A proline sits in a short loop between a helix and a strand of the target, a bacterial DUF4258 domain-containing protein, and the starting nanobody is modelled around it. All structures and binding outcomes here come from computation, with nothing measured.

Target sequence: MKVVYGAHALDTLAERAIERAWVERTLLSPESVEPDPIHPDRMRAFRALPERDGRVLRVVYVPIPGGARVVTMFLDRGRRRKA

Starting nanobody: QVQLVESGGGSVQAGGSLRLSCAASGNISYNYAMGWFRQAPGKEREGVAALRSAIGVTYYADSVKGRFTVSLDNAKNTVYLQMNSLKPEDTALYYCAAVKSGDSTNVLSPSDYAYWGQGTQVTVSA

The two are predicted to dock like this:
């Protein structure tokens, strides 16, 4: 899988103490995925992180051939897991 | 509530090509892994090729790498298996399968999949 991080995405990982491995797991095996309601070329992938007490990681990405370009990510306190 | 219907099976001589299709009744473009599996007489069902729909990442069994290609047409909600350079050992009943991506850790494992098609026969003669 090809995962591309720009400088902003790398800075965001460091600032928010988010591991690349968590981002990549969320992209490969998401619990849910949806289009970004504001930016139609972007997608949102979601997965709860056992490493962060089950808090949901949101990864914002653009699909690319064989993978994703990561735009940003954060722990989503407003996101609830779907039944 | 994913229903899967395979088509495109048939008989072909060794070295030939076939393209299998799997039409899905639900939207599979984001939340599903899709797989192709096969079962020859007297053998266990085995993974052939798979993809994760959200990011288009593909997986292949070693025995088919370089010969088979899995792809997704989002507009038609259809998964394809292009089979080139066919060999007699490729003879099997081929199944399409689907599972939510978060429920699968090994996309080539039949036990990870929740929804299955009826199968389409591929026969490759020497």
């Amino acid at each position: 899988m090809k995962v591309v991080y720009g400088a902003h995405a790398l800075d965001t990982l460091a600032e928010r103490a988010i591991e690349r491995a968590w981002v990549e797991r969320t992209l490969l095996s998401p619990e849910s995925v949806e289009p970004d309601p504001i930016h139609p070329d972007r997608m949102r992938a979601f997965r709860a992180l056992p490493e962060r007490d089950g808090r949901v990681l949101r990864v914002v990405y653009v699909p690319i051939p064989g993978g994703a370009r990561v735009v940003t990510m954060f722990l989503d306190r407003g996101r609830r897991r779907k039944a | 509530q994913v229903q899967l219907v395979e088509s495109g099976g048939g008989s072909v001589q060794a070295g030939g090509s076939l393209r299998l299709s799997c039409a899905a009744s639900g939207n599979i473009s984001y939340n599903y892994a899709m797989g192709w599996f096969r079962q020859a007489p007297g053998k266990e069902r085995e993974g052939v090729a798979a993809l994760r729909s959200a990011i288009g990442v593909t997986y292949y069994a070693d025995s088919v790498k370089g010969r088979f290609t899995v792809s997704l047409d989002n507009a038609k909600n259809t998964v394809y298996l292009q089979m080139n350079s066919l060999k007699p050992e490729d003879t099997a009943l081929y199944y399409c399968a689907a599972v939510k991506s978060g429920d699968s850790t090994n996309v080539l494992s039949p036990s990870d999949y929740a929804y299955w098609g009826q199968g389409t026969q591929v026969t490759v003669s020497a």

Numbering runs sequentially along each chain, without an antibody scheme. The proline is target P30. In the binder's CDR3, S101 rests against it and hydrogen-bonds through its backbone to target S29, while G102 pairs with P30 backbone to backbone. In CDR1, Y30 lies on target V33, P35 and M43, and N31 hydrogen-bonds to the V33 backbone.

In CDR2, R52 leans on target L28 and bonds to its backbone. A54 touches target V33 and makes a backbone hydrogen bond to Y61, I55 covers target M1, L28 and Y61, and V57 meets M1. Below, swapped residues are always the binder's, and their contact partners the target's.

The first design combines I55→Y and G102→K, replacing the isoleucine on M1, L28 and Y61 and the glycine bonded to P30. Note on the pair: it weakens predicted affinity. No reliable binding pose emerges. Tyrosine may crowd the hydrophobic patch, or lysine may strain the loop. The start remains the working design.

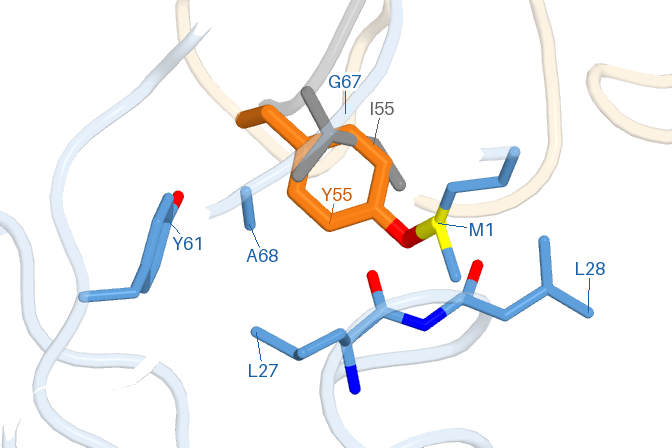
I55→Y near target M1, L28 and Y61, with the old side chain gray, the new one orange and target residues blue. Here and below, any dashes link polar atoms that lie close in one sampled model; the text counts only contacts that most of the models share.

Y30→W enlarges the ring lying on V33, P35 and M43. Its modelled effect on binding: probable impairment. The binder cannot be placed with confidence, suggesting that aromatic character alone is insufficient and ring shape matters.

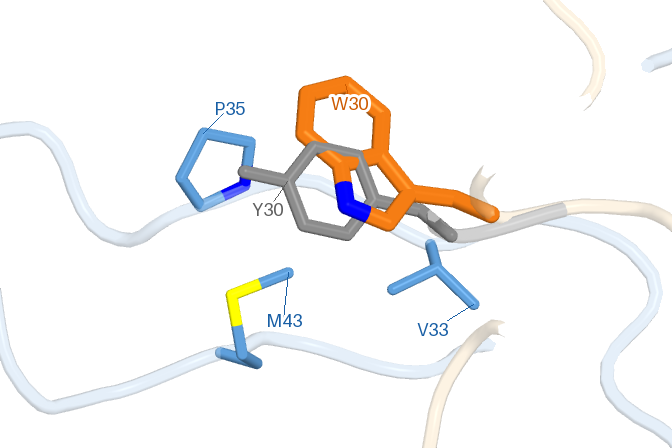
Y30→W beside target V33, P35 and M43.

K100→R and S101→A change a lysine with no steady contact and the serine on S29 and P30. Logged prediction: likely tighter than the working design. R100 hydrogen-bonds to the E31 backbone, A101 keeps P30 without the S29 bond, and binder V57 picks up G66. Arginine's broad hydrogen-bonding head may reach where lysine does not, though neither swap is isolated. Both carry forward.

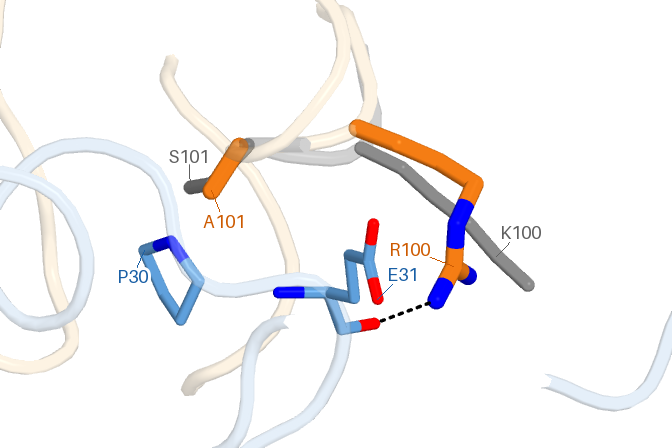
S101→A and K100→R with target P30 and E31.

M34→F and D112→S alter two residues without steady target contacts. Versus the working design, this variant is predicted to be the stronger binder. Neither new residue engages the target, so contacts do not explain the gain. Both are kept.

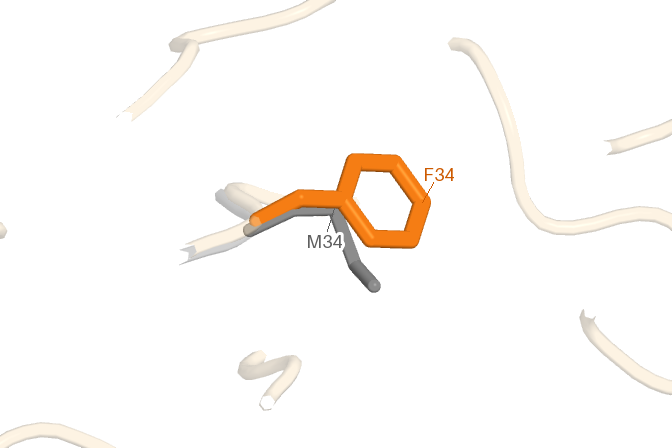
M34→F, with no target residue near enough to draw.

A54→F and V57→R replace the alanine on V33 and Y61 and the valine on G66. Note on these swaps: they greatly weaken computed affinity. No dependable pose remains. Phenylalanine may crowd its neighbours, or arginine's charge may suit the largely nonpolar surface poorly.

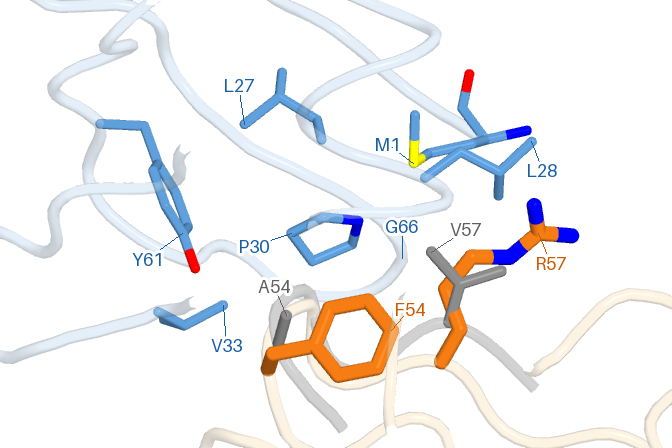
A54→F and V57→R near target M1, V33, Y61 and G66.

Y30→H, I55→E, Y59→A and R100→F come together. Here Y30 lies on V33 and M43, I55 on M1, L27 and Y61, while Y59 grazes L28 and R100 grazes E31. Expected effect on binding: severe impairment. The model finds no convincing placement. Burying glutamate in a hydrophobic patch is one plausible cost among four changes.

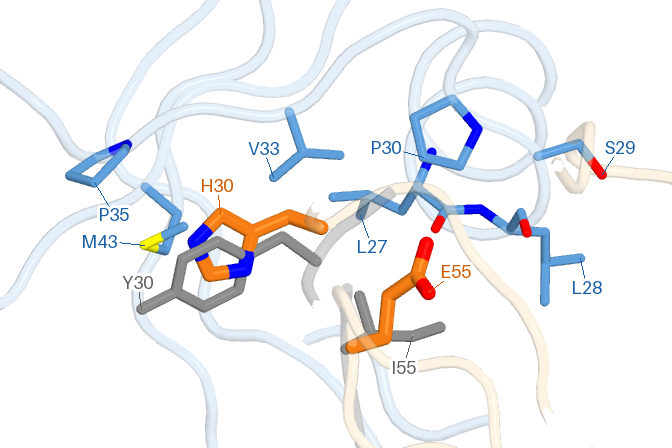
I55→E and Y30→H laid onto the earlier pose, near target L27, V33 and M43.

N31→L and S104→Y replace the asparagine bonded to the V33 backbone and a serine brushing L28 and S29. Logged prediction: likely far looser than the working design. The pose is unresolved. Leucine's side chain cannot hydrogen-bond, which may matter, although the tyrosine could also contribute.

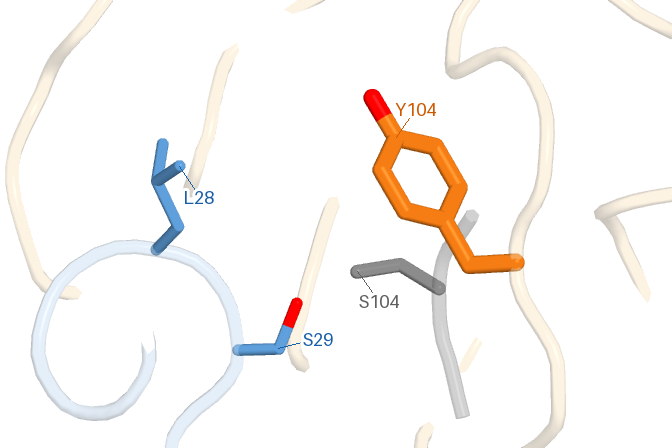
S104→Y laid onto the earlier pose, beside target L28 and S29.

V57→L lengthens the side chain resting on G66. Versus the working design, this variant is expected to bind more strongly. L57 touches both M1 and G66, so the extra carbon probably lets it reach the methionine while staying nonpolar. The swap joins the working design.

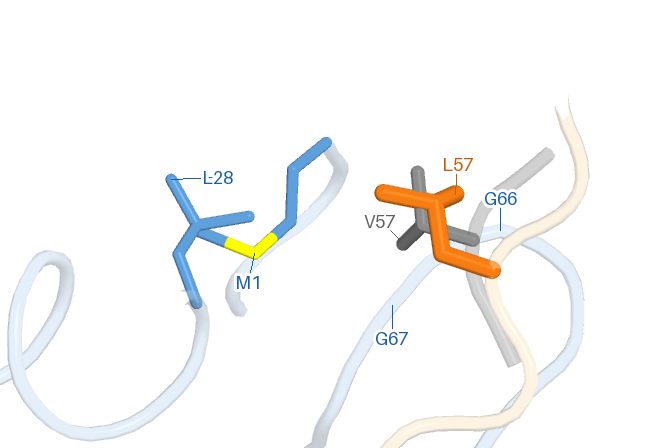
V57→L with target M1, L28, G66 and G67.

The next design carries Y30→N, Y59→R, R100→Y and A101→P. Beforehand, Y30 covers V33 and M43, Y59 skims L28, R100 bonds to the E31 backbone and A101 sits on P30. Note on the set: predicted affinity falls sharply. No trustworthy pose results. Losing both an aromatic surface and arginine's hydrogen bond could explain this, but the costs cannot be separated.

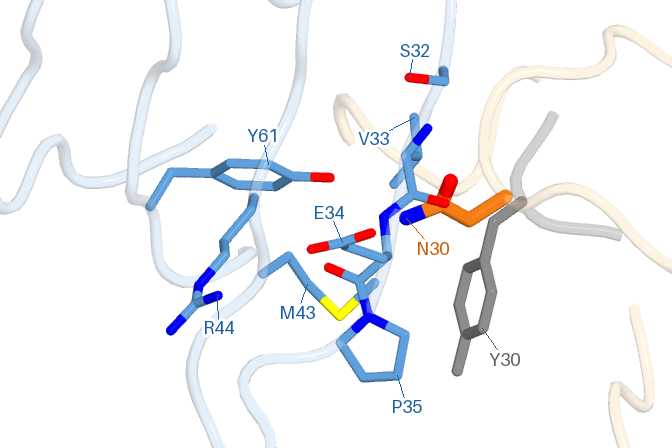
Y30→N laid onto the earlier pose, near target V33, P35 and M43.

N31→G and A54→P change the asparagine bonded to V33 and the alanine touching V33 and bonded to Y61. Modelled effect on binding: major impairment. The binder has no clear placement. Glycine removes the side-chain amide and proline restricts the backbone, so either hydrogen bond may be at risk.

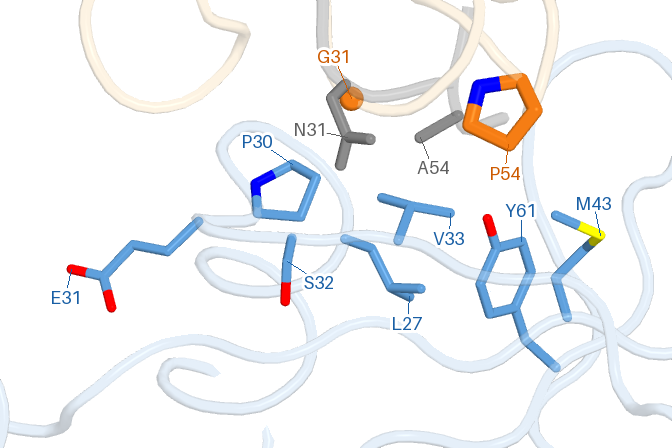
A54→P and N31→G laid onto the earlier pose, near target V33 and Y61.

G56→N, A101→P, S104→T and N106→D follow. A101 rests on P30 and S104 brushes L28 and S29, while the other two lack steady contacts. Logged prediction: likely much looser than the working design. P101 only grazes S29, and the other new residues hold no contact. Binder G102 shifts its bond from P30 to S29, N31 shifts from V33 to E31, A54 leaves V33, and Y30 gains P35. The interface appears to slip, perhaps because proline reshapes CDR3.

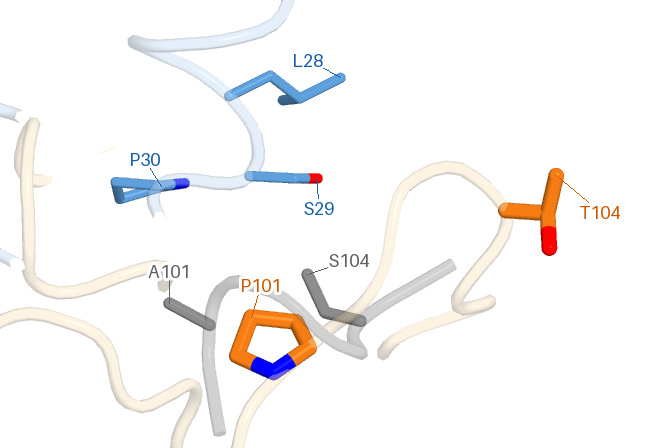
A101→P and S104→T with target L28, S29 and P30.

A54→N and I55→F replace the alanine on V33 and Y61 and the isoleucine on M1, L27 and Y61. Versus the working design, this is predicted to be a far weaker binder. Its pose is uncertain. As with tyrosine, a ring may fit position 55 poorly, though asparagine also brings polarity beside target V33.

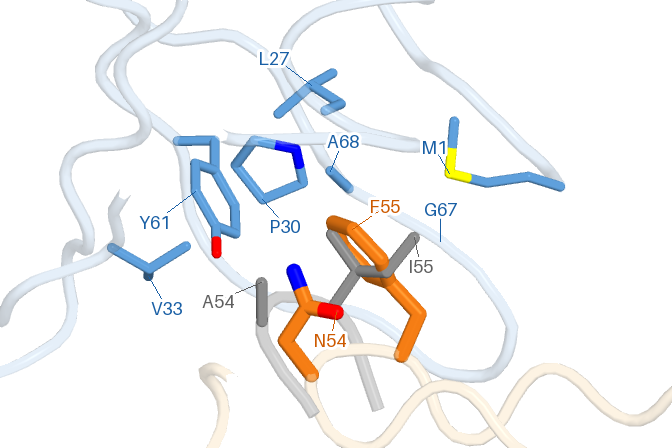
I55→F and A54→N near target M1, L27, V33 and Y61.

N31→M alone replaces the amide bonded to the V33 backbone. Note on this swap: it greatly weakens predicted affinity. No credible pose survives. This isolates position 31, and the likely reason is that methionine cannot reproduce asparagine's hydrogen bond to the strand.

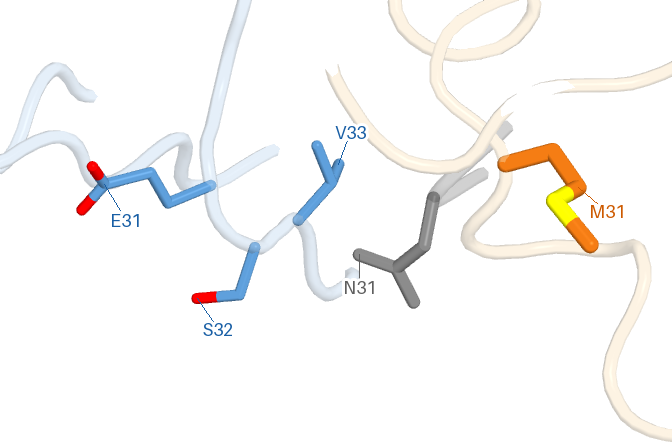
N31→M laid onto the earlier pose, beside target E31, S32 and V33.

Y30→T and N31→Q change the ring on V33 and M43 and the amide bonded to V33. Computed effect on binding: heavy impairment. The model cannot settle the complex. Glutamine keeps the amide but may overshoot, and threonine offers much less packing surface than tyrosine.

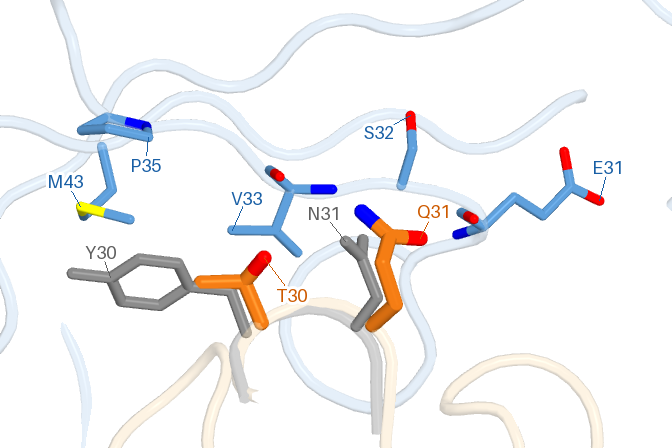
Y30→T and N31→Q laid onto the earlier pose, near target V33, P35 and M43.

R52→Q and A54→Y replace the arginine holding L28 and the alanine on V33 and Y61. Logged prediction: likely looser than the working design. Q52 only brushes L28. Y54 takes over the bond to the L28 backbone, lies against L28, P30 and V33, and keeps the Y61 bond. Binder Y30 gains P35, and A101 and G102 gain backbone bonds to S29. These additions do not explain the decline; perhaps they cannot repay the loss of arginine.

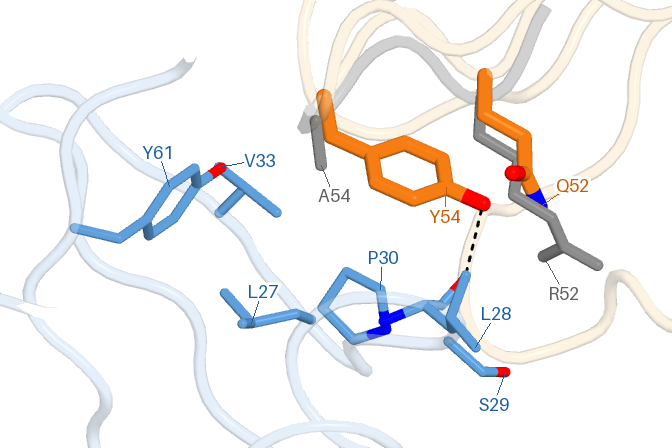
A54→Y and R52→Q with target L28, P30, V33 and Y61.

A54→P and R100→K alter the alanine on V33 and Y61 and the arginine bonded to E31. Versus the working design, this variant is expected to bind far more weakly. It yields no reliable pose. The starting design has a pose with lysine at 100, so proline is the likelier cause, though it is never tested alone.

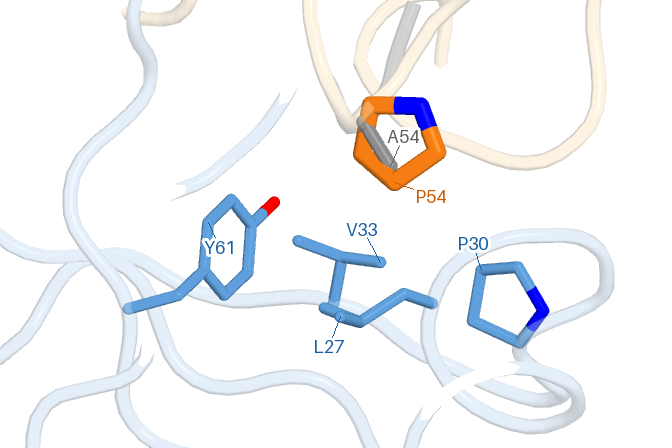
A54→P near target L27, P30, V33 and Y61.

S29→L, S53→G, G56→L and N106→D change four binder residues without steady target contacts. Note on the group: it improves predicted affinity. The new residues also stay off the target, while binder Y30 gains P35 and A54 loses V33. An adjustment of the loops is possible, but the contacts give no clear explanation. All four carry forward.

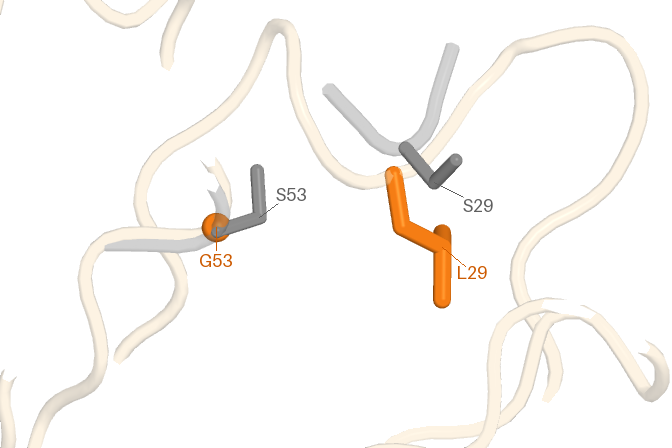
Binder S29→L and S53→G, with no target residue near enough to draw.

N31→S, L57→T, Y59→L and A101→I are combined. Beforehand, N31 bonds to V33, L57 covers M1 and G66, Y59 skims L28 and A101 rests on P30. Predicted effect on binding: severe impairment. The placement is unreliable. Serine may be too short for the strand, threonine too small and polar for M1, or isoleucine too bulky for P30.

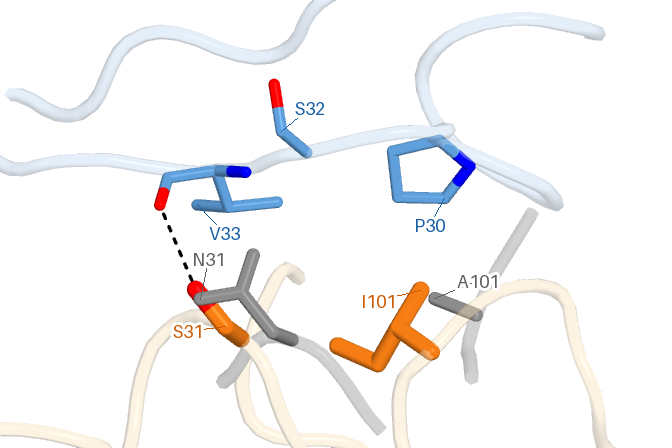
A101→I and N31→S near target P30, S32 and V33.

R52→V, R100→N, A101→S and G102→Y replace the arginines bonded to L28 and E31, the alanine on P30, and the glycine whose backbone now bonds to both P30 and R47. Logged prediction: likely far looser than the working design. V52 merely grazes L28, and N100 grazes P30. S101 stays on P30, while Y102 keeps the P30 bond and lies against P30, E31 and R47. The added packing probably fails to offset the lost hydrogen bonds.

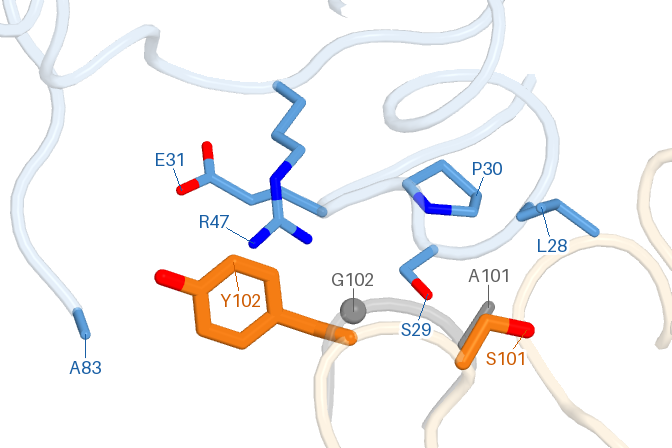
G102→Y and A101→S with target P30, E31 and R47.

The best design overall carries S29→L, M34→F, S53→G, G56→L, V57→L, K100→R, S101→A, N106→D and D112→S. It is predicted to bind far better than the start, with moderate confidence in its interface.

Final sequence: QVQLVESGGGSVQAGGSLRLSCAASGNILYNYAFGWFRQAPGKEREGVAALRGAILLTYYADSVKGRFTVSLDNAKNTVYLQMNSLKPEDTALYYCAAVRAGDSTDVLSPSSYAYWGQGTQVTVSA

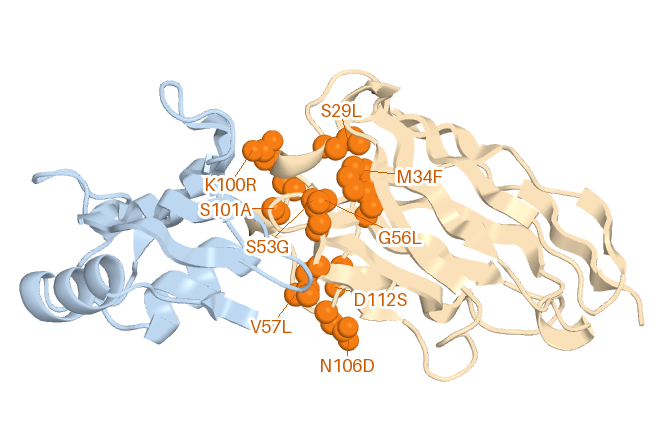
The whole final complex, with the target pale blue, the binder pale orange and side chains that differ from the start as orange spheres.

The predictions favor a binder that hydrogen-bonds to the target's exposed backbone from L28 to V33. Binder N31 bonds to V33, R52 to L28, R100 to E31 and the G102 backbone to P30. Asparagine at 31 has the firmest support, since every design replacing it fares far worse, including a single swap.

Around these bonds, the predictions favor closely fitted packing: tyrosine at 30 over target V33, P35 and M43, isoleucine at 55 against M1, L27 and Y61, and leucine at 57 across M1 and G66. Small alanines suit 54, by target Y61, and 101, on P30. Swaps at positions without direct contact can also help, although these appear only in groups.

The predictions argue against tryptophan at 30 and methionine at 31. Less certainly, because the evidence comes from combined swaps, they disfavor rings or negative charge at 55, polar residues at 57, larger residues at 54, proline at 54 or 101, and giving up either arginine for more contact elsewhere.